# Designing a minibinder against a Chaetomiaceae concanavalin A-like lectin/glucanase

Target sequence: MKFTVVLHAVLSAASLLPAARRSSLRRRLNTLLPHSSEDNSPRELKYDSNWAGAVLTGAGYRTVTGTIAVPTLKLPPGANSSVLHAVSAWVGIDGERDCPNAILQAGVDMFMNHSILSYWAWIEWFPSHIQYLPMSIRPGDAVTLNVTAPTLDSAVFSLTNHRTGQRDVARLTGQAPLLCGFSAEWIVEDFWASDGVPLPDFGSVPFISAQFATDSGVVGGVEDARLDGVKERADGPPVIQCFKTSWEGVMCAFQNATNP

Starting binder sequence: RSFAIEIDLDDDDNFDEFLEQFEVFMEQAEDFMEDFRRSDDPNGPRTFTLEHTDGNKEYVFTFESNGDGDGPDFIVLFTYSDNDNKIVIIL

Computed backbone of the complex, before any changes:
């Protein structure tokens, strides 16, 4: 069977993508608001960024991996189903204020709009654009995420969907600005909070087999990680809380705001 | 500019999947071009390679930018292969 593909300028080819997918390609505004190690607040259960999860700080971080169970999104009580809701789960290197240069990330963005759910695997070398991947994702899928920085200007991303066996392997070279290797993290992010996009009720996101490796060959899990959470308002209740489930496990849970 | 390529695949579903993957990769090329224009490091080429594997089907996208800023700034290569077919597109 013959097919003729007319290739216009790259912009013309891209115009065939769904509008919802285009809106999800916008840069996330909150990737530069990481937890500050210079803050005198208690290091555990910090709520001063849109990043919830487990964070290790140090030097020489080169690989971070973890497997997520992709949740089914639900509408929070009283929420408007015609409003886009969004959340992301990802693993990464850097993002602390001590290295404001770049953040290496791989994850899954999760969207709910008019009760239609969509899930998109992605990679990013912040502040470069996020790159969405062709991997098919459904609620309940186990997705393994791996980010590796062989050098501070390069990356290898490896994503596997265990239901389908699909794999996405991406490689970047010659990147600027450089990574530092100063943190390793497993994050659930309220990434469009500043644009007024609310969180869905994602239930929980577990990270299992959550491990890091360093340039000196040290391998470990999340035993020594700080746990961070998210509040919508500084004086309000948390909306995301996380806890360690094992030496290599973290679970982040959506919290309904209540005002009894 | 535009050009036409004829693609001969076994059925409509294989062609639709190929087209969807190709369009996703082309959108990534636009973002990569924008990132290149904003780069602080003009001295080396940037490369991006994405391999998507689904059973016996393999899609490979390669994007390379010229770091010194001369002439045509980009090479784009898209490859599809399965047990019976191989398609290469160079832009």
């Amino acid at each position: 069977m013959k097919f003729t593909v007319v290739l216009h300028a790259v912009l013309s080819a891209a115009s065939l993508l769904p509008a919802a997918r285009r809106s999800s390609l916008r840069r996330r505004l909150n990737t530069l608001l990481p937890h500050s190690s210079e803050d005198n607040s208690p290091r555990e259960l910090k709520y001063d960024s849109n990043w919830a999860g487990a964070v290790l700080t140090g030097a020489g971080y080169r690989t971070v991996t973890g497997t997520i169970a992709v949740p089914t999104l639900k509408l929070p009580p009283g929420a408007n189903s015609s409003v886009l809701h969004a959340v992301s789960a990802w693993v990464g290197i850097d993002g602390e204020r001590d290295c404001p240069n770049a953040i290496l990330q791989a994850g899954v963005d999760m969207f709910m709009n008019h009760s239609i759910l969509s899930y998109w695997a992605w990679i990013e070398w912040f502040p470069s654009h996020i790159q969405y991947l062709p991997m098919s994702i459904r609620p309940g899928d186990a997705v393994t995420l791996n980010v590796t920085a062989p050098t501070l200007d390069s990356a290898v991303f490896s994503l596997t969907n265990h239901r389908t066996g699909q794999r996405d392997v991406a490689r970047l070279t010659g990147q600027a600005p450089l990574l530092c290797g100063f943190s390793a993290e497993w994050i659930v992010e309220d990434f469009w909070a500043s644009d007024g996009v609310p969180l869905p009720d994602f239930g929980s996101v577990p990270f299992i087999s959550a491990q890091f490796a360093t340039d000196s060959g040290v391998v470990g899990g999340v035993e020594d990680a700080r746990l961070d959470g998210v509040k919508e308002r500084a004086d309000g209740p948390p909306v995301i809380q996380c806890f360690k489930t094992s030496w290599e496990g973290v679970m982040c849970a959506f919290q309904n705001a209540t005002n009894p | 500019r535009s050009f036409a390529i004829e693609i001969d695949l076994d059925d409509d579903d294989n062609f639709d999947e190929f087209l969807e993957q190709f369009e996703v990769f082309m959108e990534q090329a636009e973002d990569f071009m924008e990132d290149f224009r904003r780069s602080d490091d003009p001295n080396g080429p940037r490369t991006f390679t994405l391999e998507h594997t689904d059973g016996n089907k393999e899609y490979v996208f390669t994007f390379e930018s010229n770091g010194d800023g001369d002439g045509p700034d980009f090479i784009v290569l898209f490859t599809y292969s399965d047990n019976d077919n191989k398609i290469v597109i160079i832009l």

Every structure and binding outcome described here was computed, not measured.

## L50→I and D54→N

The substitutions L50→I and D54→N left predicted binding about the same, and the starting design remained the current lead. In the binder's first strand, L50 had packed against target L133, D168 and A170, whereas isoleucine kept only L133. Binder N54 still lay against target Q166 but lost the aspartate's hydrogen bond. New packing by binder Q28 and F48 may have offset these losses.

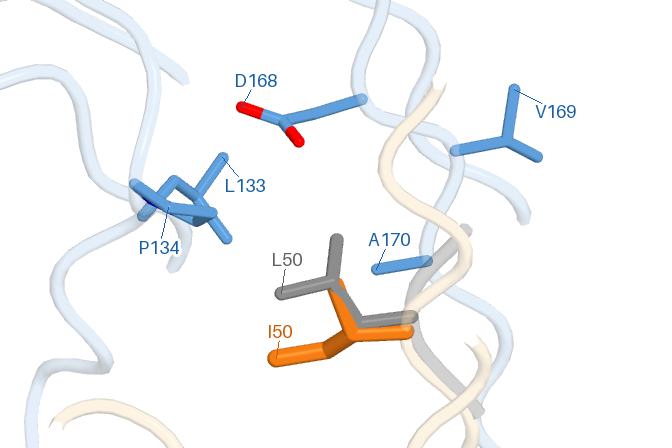
L50→I beside target L133, P134, D168, V169 and A170, with the old side chain gray, the new one orange and target residues blue. Only one of the repeated predictions is pictured each time, with dashes for its possible hydrogen bonds; a bond that most other predictions lack is treated as absent in the text.

## V24→Y and F32→Y

Two substitutions in the first helix, V24→Y and F32→Y, made no clear difference in silico and were dropped. Binder V24 had only grazed target Y132, while the longer tyrosine packed on Y132, L133 and P134 and hydrogen-bonded to the backbone there. Binder position 32 stayed marginal. The added contacts brought no net benefit, perhaps because binder I5 and L50 each lost some packing.

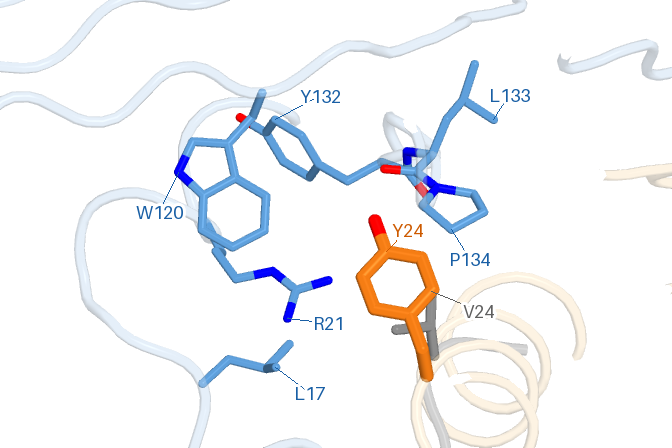
V24→Y with target Y132, L133 and P134.

## E34→V and L50→F

Computed binding went down with E34→V and L50→F, so neither was kept. Binder E34 had rested on target H129, which the shorter valine hardly reached, and binder D31 lost its contact with that histidine too. Phenylalanine at 50 retained the leucine's partners and added target P134. Weaker coverage of H129 may have been the cost, although the bulkier ring could also have contributed.

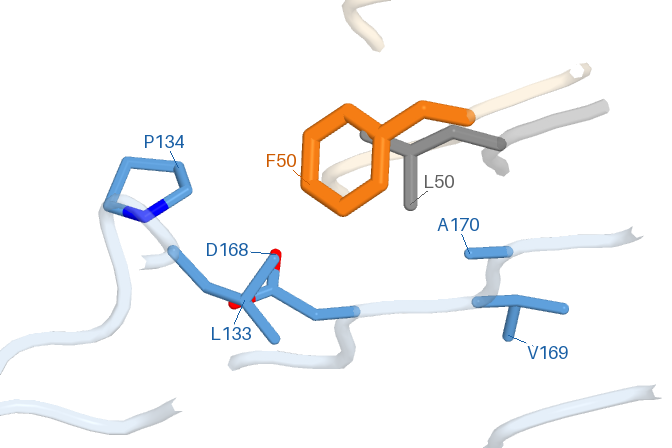
L50→F among target L133, P134, D168 and A170.

## F3→V and Q21→V

The variant with F3→V and Q21→V outperformed the starting design in silico and became the current lead. In the binder's N-terminal loop, V3 kept the backbone hydrogen bond to target L7 but gave up the ring's packing. In the helix, V21 lay on target P134 as glutamine had, plausibly a better nonpolar match for the proline ring. Binder E27 also gained hydrogen bonds to target S15 and the L16 backbone. Neither substitution could be credited alone.

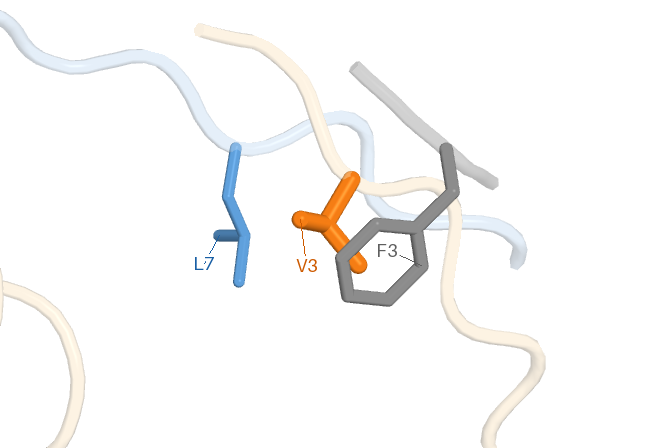
F3→V next to target L7.

## N43→D and T47→S

Predicted binding held level with N43→D and T47→S, and the current lead stood. Binder loop residue 43 lost its packing on target D153, possibly through repulsion between like charges. In the first strand, serine preserved threonine's backbone and side-chain hydrogen bonds to target T173, suggesting that the methyl group was dispensable.

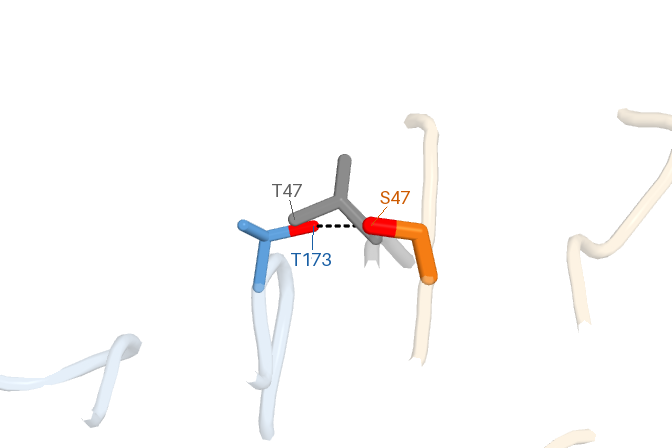
T47→S opposite target T173.

## R1→H, E6→L, L19→I and L50→G

Together, R1→H, E6→L, L19→I and L50→G produced a large predicted loss and were discarded. Glycine removed the binder side chain that had covered target L133, D168 and A170. Binder H1 had no stable contact, L6 moved from target K2 to F3, and I19 from target V5 to A9. The binder shifted and lost hydrogen bonds to the target's N-terminus. Emptying the space at 50 was a plausible cause, though not an isolated one.

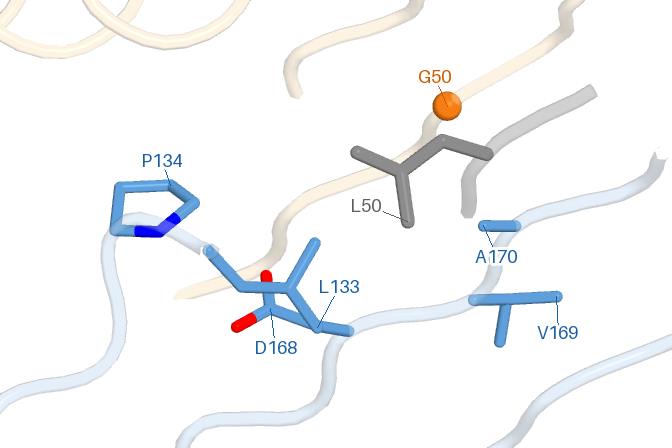
L50→G with target L133, D168, V169 and A170.

## S2→D and T53→A

S2→D with T53→A was predicted to diminish binding sharply, and the pair was rejected. No reliable complex emerged, so only the old contacts offered clues. Binder S2 had packed on and hydrogen-bonded to target H8, and T53 had paired with the backbone of target R167. Alanine can make that backbone bond but favors strands less than threonine, which may have loosened the pairing.

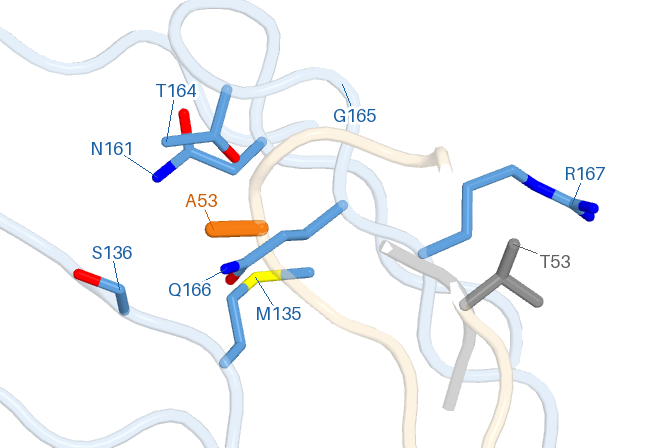
T53→A near target Q166 and R167, with the variant overlaid on the earlier design's pose.

## E20→L and D41→N

With E20→L and D41→N, computed binding was essentially unchanged, and neither was adopted. Binder position 20 only brushed target L16 with either side chain. In the loop before the first strand, binder N41 gained packing and a hydrogen bond to the target G174 backbone. An amide can donate such a bond where a carboxylate cannot, but this peripheral addition brought no evident benefit.

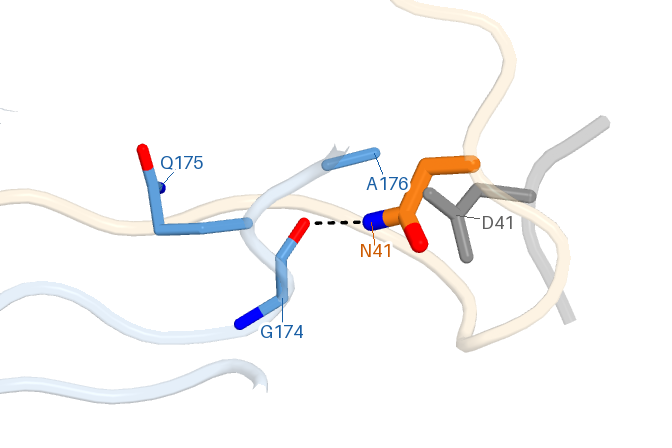
D41→N beside target G174, Q175 and A176.

## E6→D, M26→I, Q28→N and F36→V

A predicted gain followed E6→D, M26→I, Q28→N and F36→V, making this variant the current lead. In the helix, the shorter N28 kept its packing on target Q131 and its hydrogen bond to the Y132 backbone, but no longer packed on L17 or Y132. Binder D6 lost target K2, I26 only skimmed target F3, and V36 gave up faint contacts with target L172 and Q175.

The binder shifted, bringing its F48 onto target Q131 and breaking hydrogen bonds to target M1, F3 and V5. Those bonds had also vanished in the L50→G variant, so they were apparently not decisive. The contacts did not readily explain the gain.

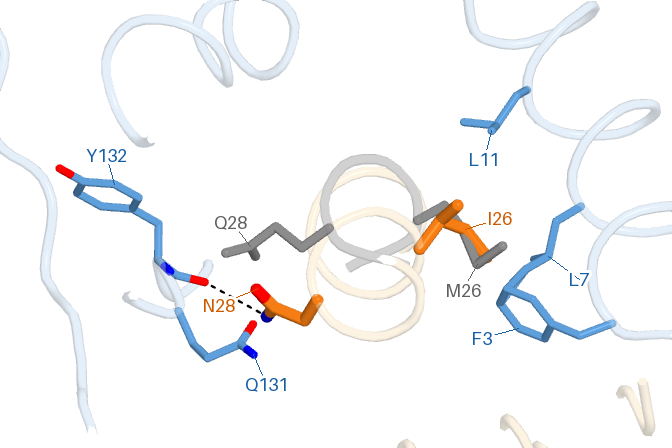
Q28→N and M26→I with target F3, Q131 and Y132, the old binder overlaid on the new pose.

## E23→D, F25→P, E30→A and L50→M

The variant carrying E23→D, F25→P, E30→A and L50→M badly underperformed in silico and was set aside. It gave no dependable pose. Binder F25 had packed on target P134 and L50 on target L133 and A170, while E23 and E30 had made little or no contact. Proline lacks the backbone NH that a helix needs, making F25→P a likely but unconfirmed culprit.

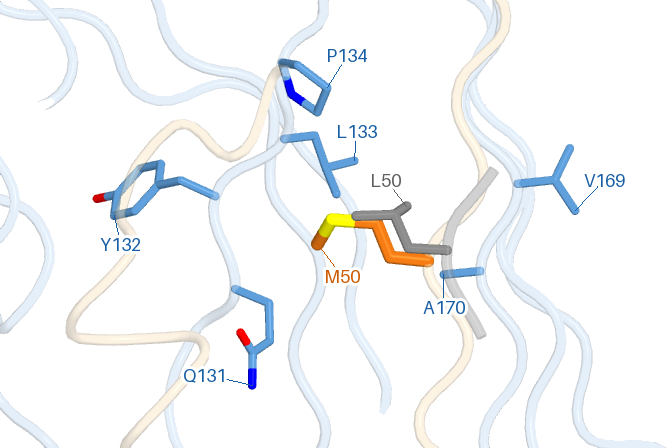
L50→M near target L133, P134 and A170, with the variant superposed on the earlier design's pose.

## R1→M and I5→L

Computed binding fell steeply with R1→M and I5→L, and the current lead was retained. Neither binder loop position held a stable target contact before or after, so direct contacts did not explain the result. The binder nevertheless moved: its L50 left target L133 and A170, and its D54 lost the hydrogen bond to target Q166. A new salt bridge from binder E30 to target R22 evidently did not compensate.

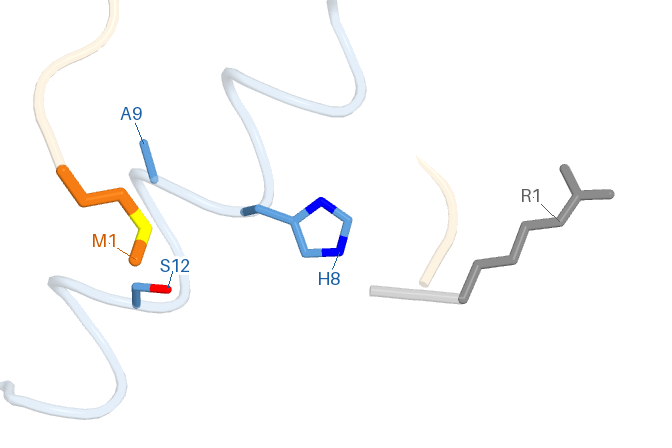
R1→M with target H8, A9 and S12, the old binder superposed on the new pose.

## L19→F, A29→L, T47→V and E51→Q

L19→F, A29→L, T47→V and E51→Q gave a predicted loss and were not carried forward. Binder V47 kept its backbone pairing with target T173 but, lacking a hydroxyl, lost the other hydrogen bonds. Since serine had been tolerated, that hydroxyl may have mattered. The pose also shifted, although binder Q51 still paired with target V169, and helix positions 19 and 29 made little or no contact.

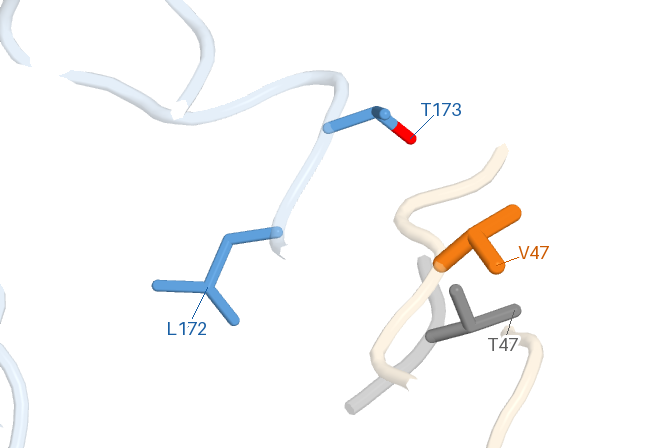
T47→V against target L172 and T173.

## D31→N and T49→I

D31→N and T49→I were predicted to boost binding, and this variant became the current lead. Binder D31 had packed on target H129 and formed a salt bridge with target R27. Asparagine gave up the bridge, kept H129, and added hydrogen bonds to target Q131 and the I130 backbone, as suits an amide that both donates and accepts. In the shifted pose, binder N28 also gained a bond to Q131. Binder I49 retained its backbone pairing with target R171 and, as a good strand former, may have shared the credit.

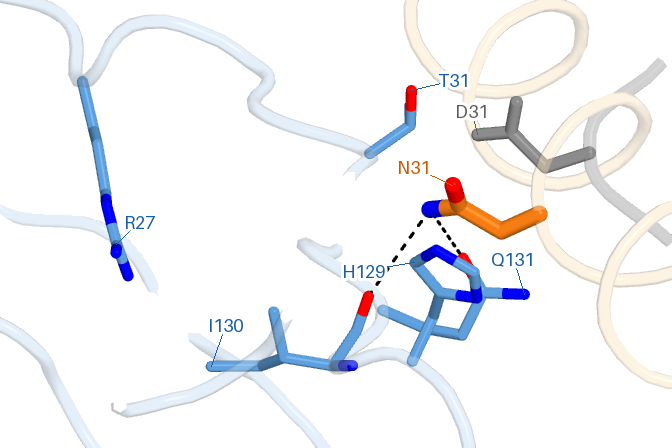
D31→N with target R27, H129, I130 and Q131.

## E23→Q, F32→Q, E51→A and I89→V

A large predicted loss came with E23→Q, F32→Q, E51→A and I89→V, all of which were dropped. The complex could not be modelled with confidence. In the current lead, binder E23 packed on target L17 and A20, E51 paired with target V169, and I89, in the fourth strand, lay on target L7. Binder F32 hardly met the target, so making it polar may instead have disturbed the binder's own core.

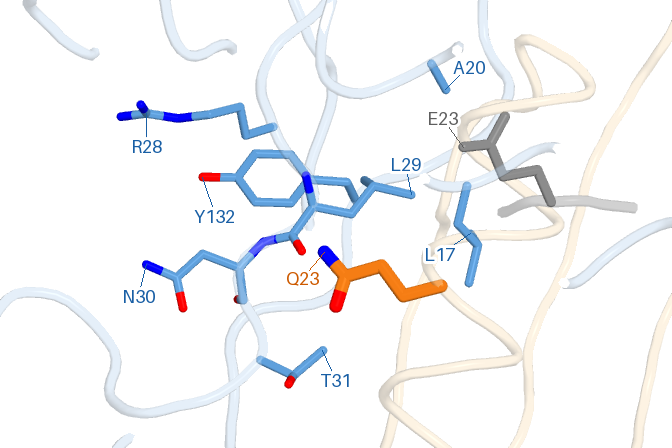
E23→Q near target L17 and A20, with the variant placed on the earlier design's pose.

## L19→I and R38→H

L19→I and R38→H had no appreciable effect on computed binding, leaving the current lead in place. Binder position 19 made no lasting contact with either side chain, and H38 lost only a glancing contact with target H129. This suggested that L19→I had not driven the earlier loss alongside L50→G, although the pose had since changed.

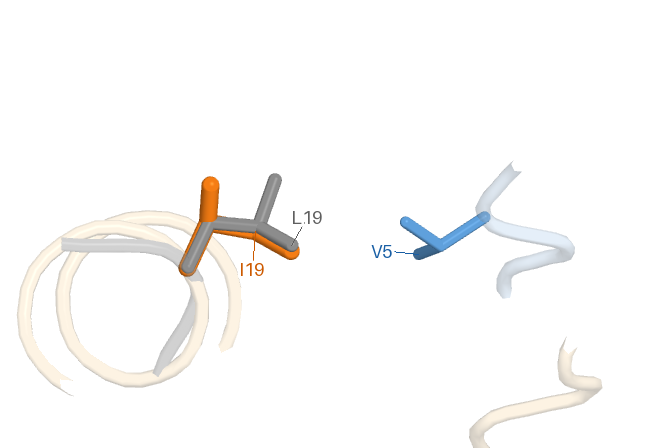
L19→I and target V5, with the old binder placed on the new pose.

## E23→L and D35→N

The pair E23→L and D35→N strongly underperformed in silico and was rejected. Binder L23 lay on target V10 and A14 instead of L17 and A20. Binder N35 still packed on target S128 and H129 and bonded to the H129 backbone, but lost the hydrogen bond to the histidine side chain, for which a carboxylate may be the better partner. As the pose shifted, binder N28 and N31 lost contacts with target Q131, and L50 left target P134.

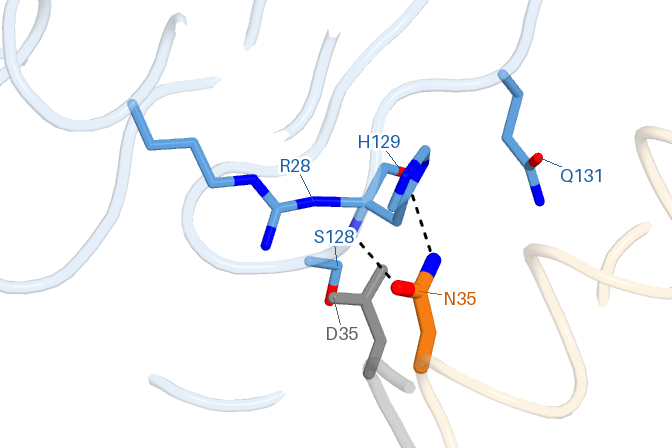
D35→N beside target S128, H129 and Q131.

## V3→Y, E23→S, N31→Y and K86→Q

Computed binding went far down with V3→Y, E23→S, N31→Y and K86→Q, and none was kept. No trustworthy pose was obtained. Tyrosine at binder position 31 replaced the compact amide that had bonded to target I130 and Q131, and may have been too bulky there. Serine shortened the side chain that had reached target L17 and A20. Binder V3 and K86 had been only marginal contacts.

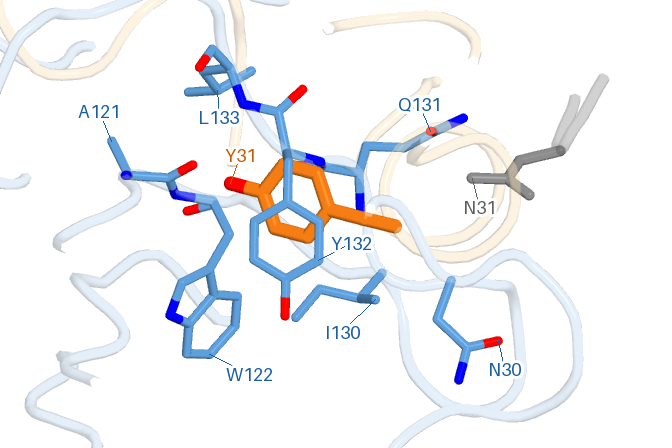
N31→Y near target I130, Q131 and Y132, with the variant laid over the earlier design's pose.

## The resulting design

The best design carried F3→V, E6→D, Q21→V, M26→I, Q28→N, D31→N, F36→V and T49→I. It far outperformed the starting design in silico, and its interface was predicted with confidence.

Final binder sequence: RSVAIDIDLDDDDNFDEFLEVFEVFIENAENFMEDVRRSDDPNGPRTFILEHTDGNKEYVFTFESNGDGDGPDFIVLFTYSDNDNKIVIIL

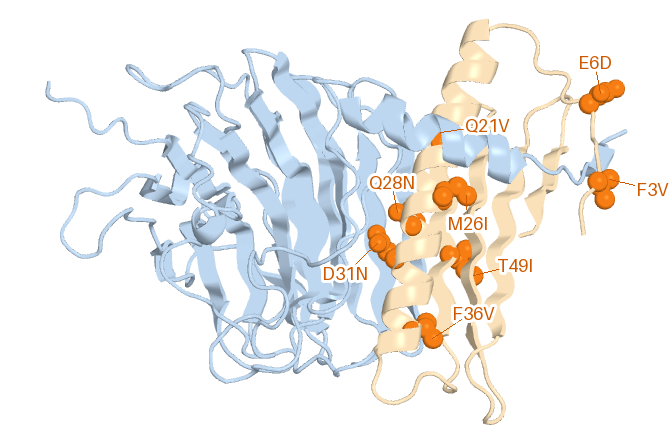
The whole final complex, with the target pale blue, the binder pale orange and side chains that differ from the start as orange spheres.

## What the predictions favor

The predictions favored a binder strand paired with target R167 to T173 through the backbones of binder residues 47, 49, 51 and 53. Along it, they favored a hydroxyl at 47 for target T173, F48 against target I123, Q131 and L172, and leucine or isoleucine at 50 by target L133. Variants with glycine, phenylalanine or methionine at 50 all lost predicted binding, though each carried other substitutions. Binder H52 and D54 added hydrogen bonds to target D168 and Q166.

They also favored a helix along target S128 to P134, with small nonpolar V21 and V24 by P134, compact amides at 28 and 31 by Q131, and acidic E34 and D35 at H129. Binder E23 appeared worth keeping, since every variant replacing it suffered a large predicted loss, although it was never changed alone.

The results argued against proline within the helix, a bulky ring at 31, and loss of the hydroxyl at 47. The binder's N-terminal loop called for caution too: its hydrogen bonds to the target's first residues seemed expendable, yet substitutions with no direct contact could displace the whole binder. Extra contacts alone did not ensure a predicted gain.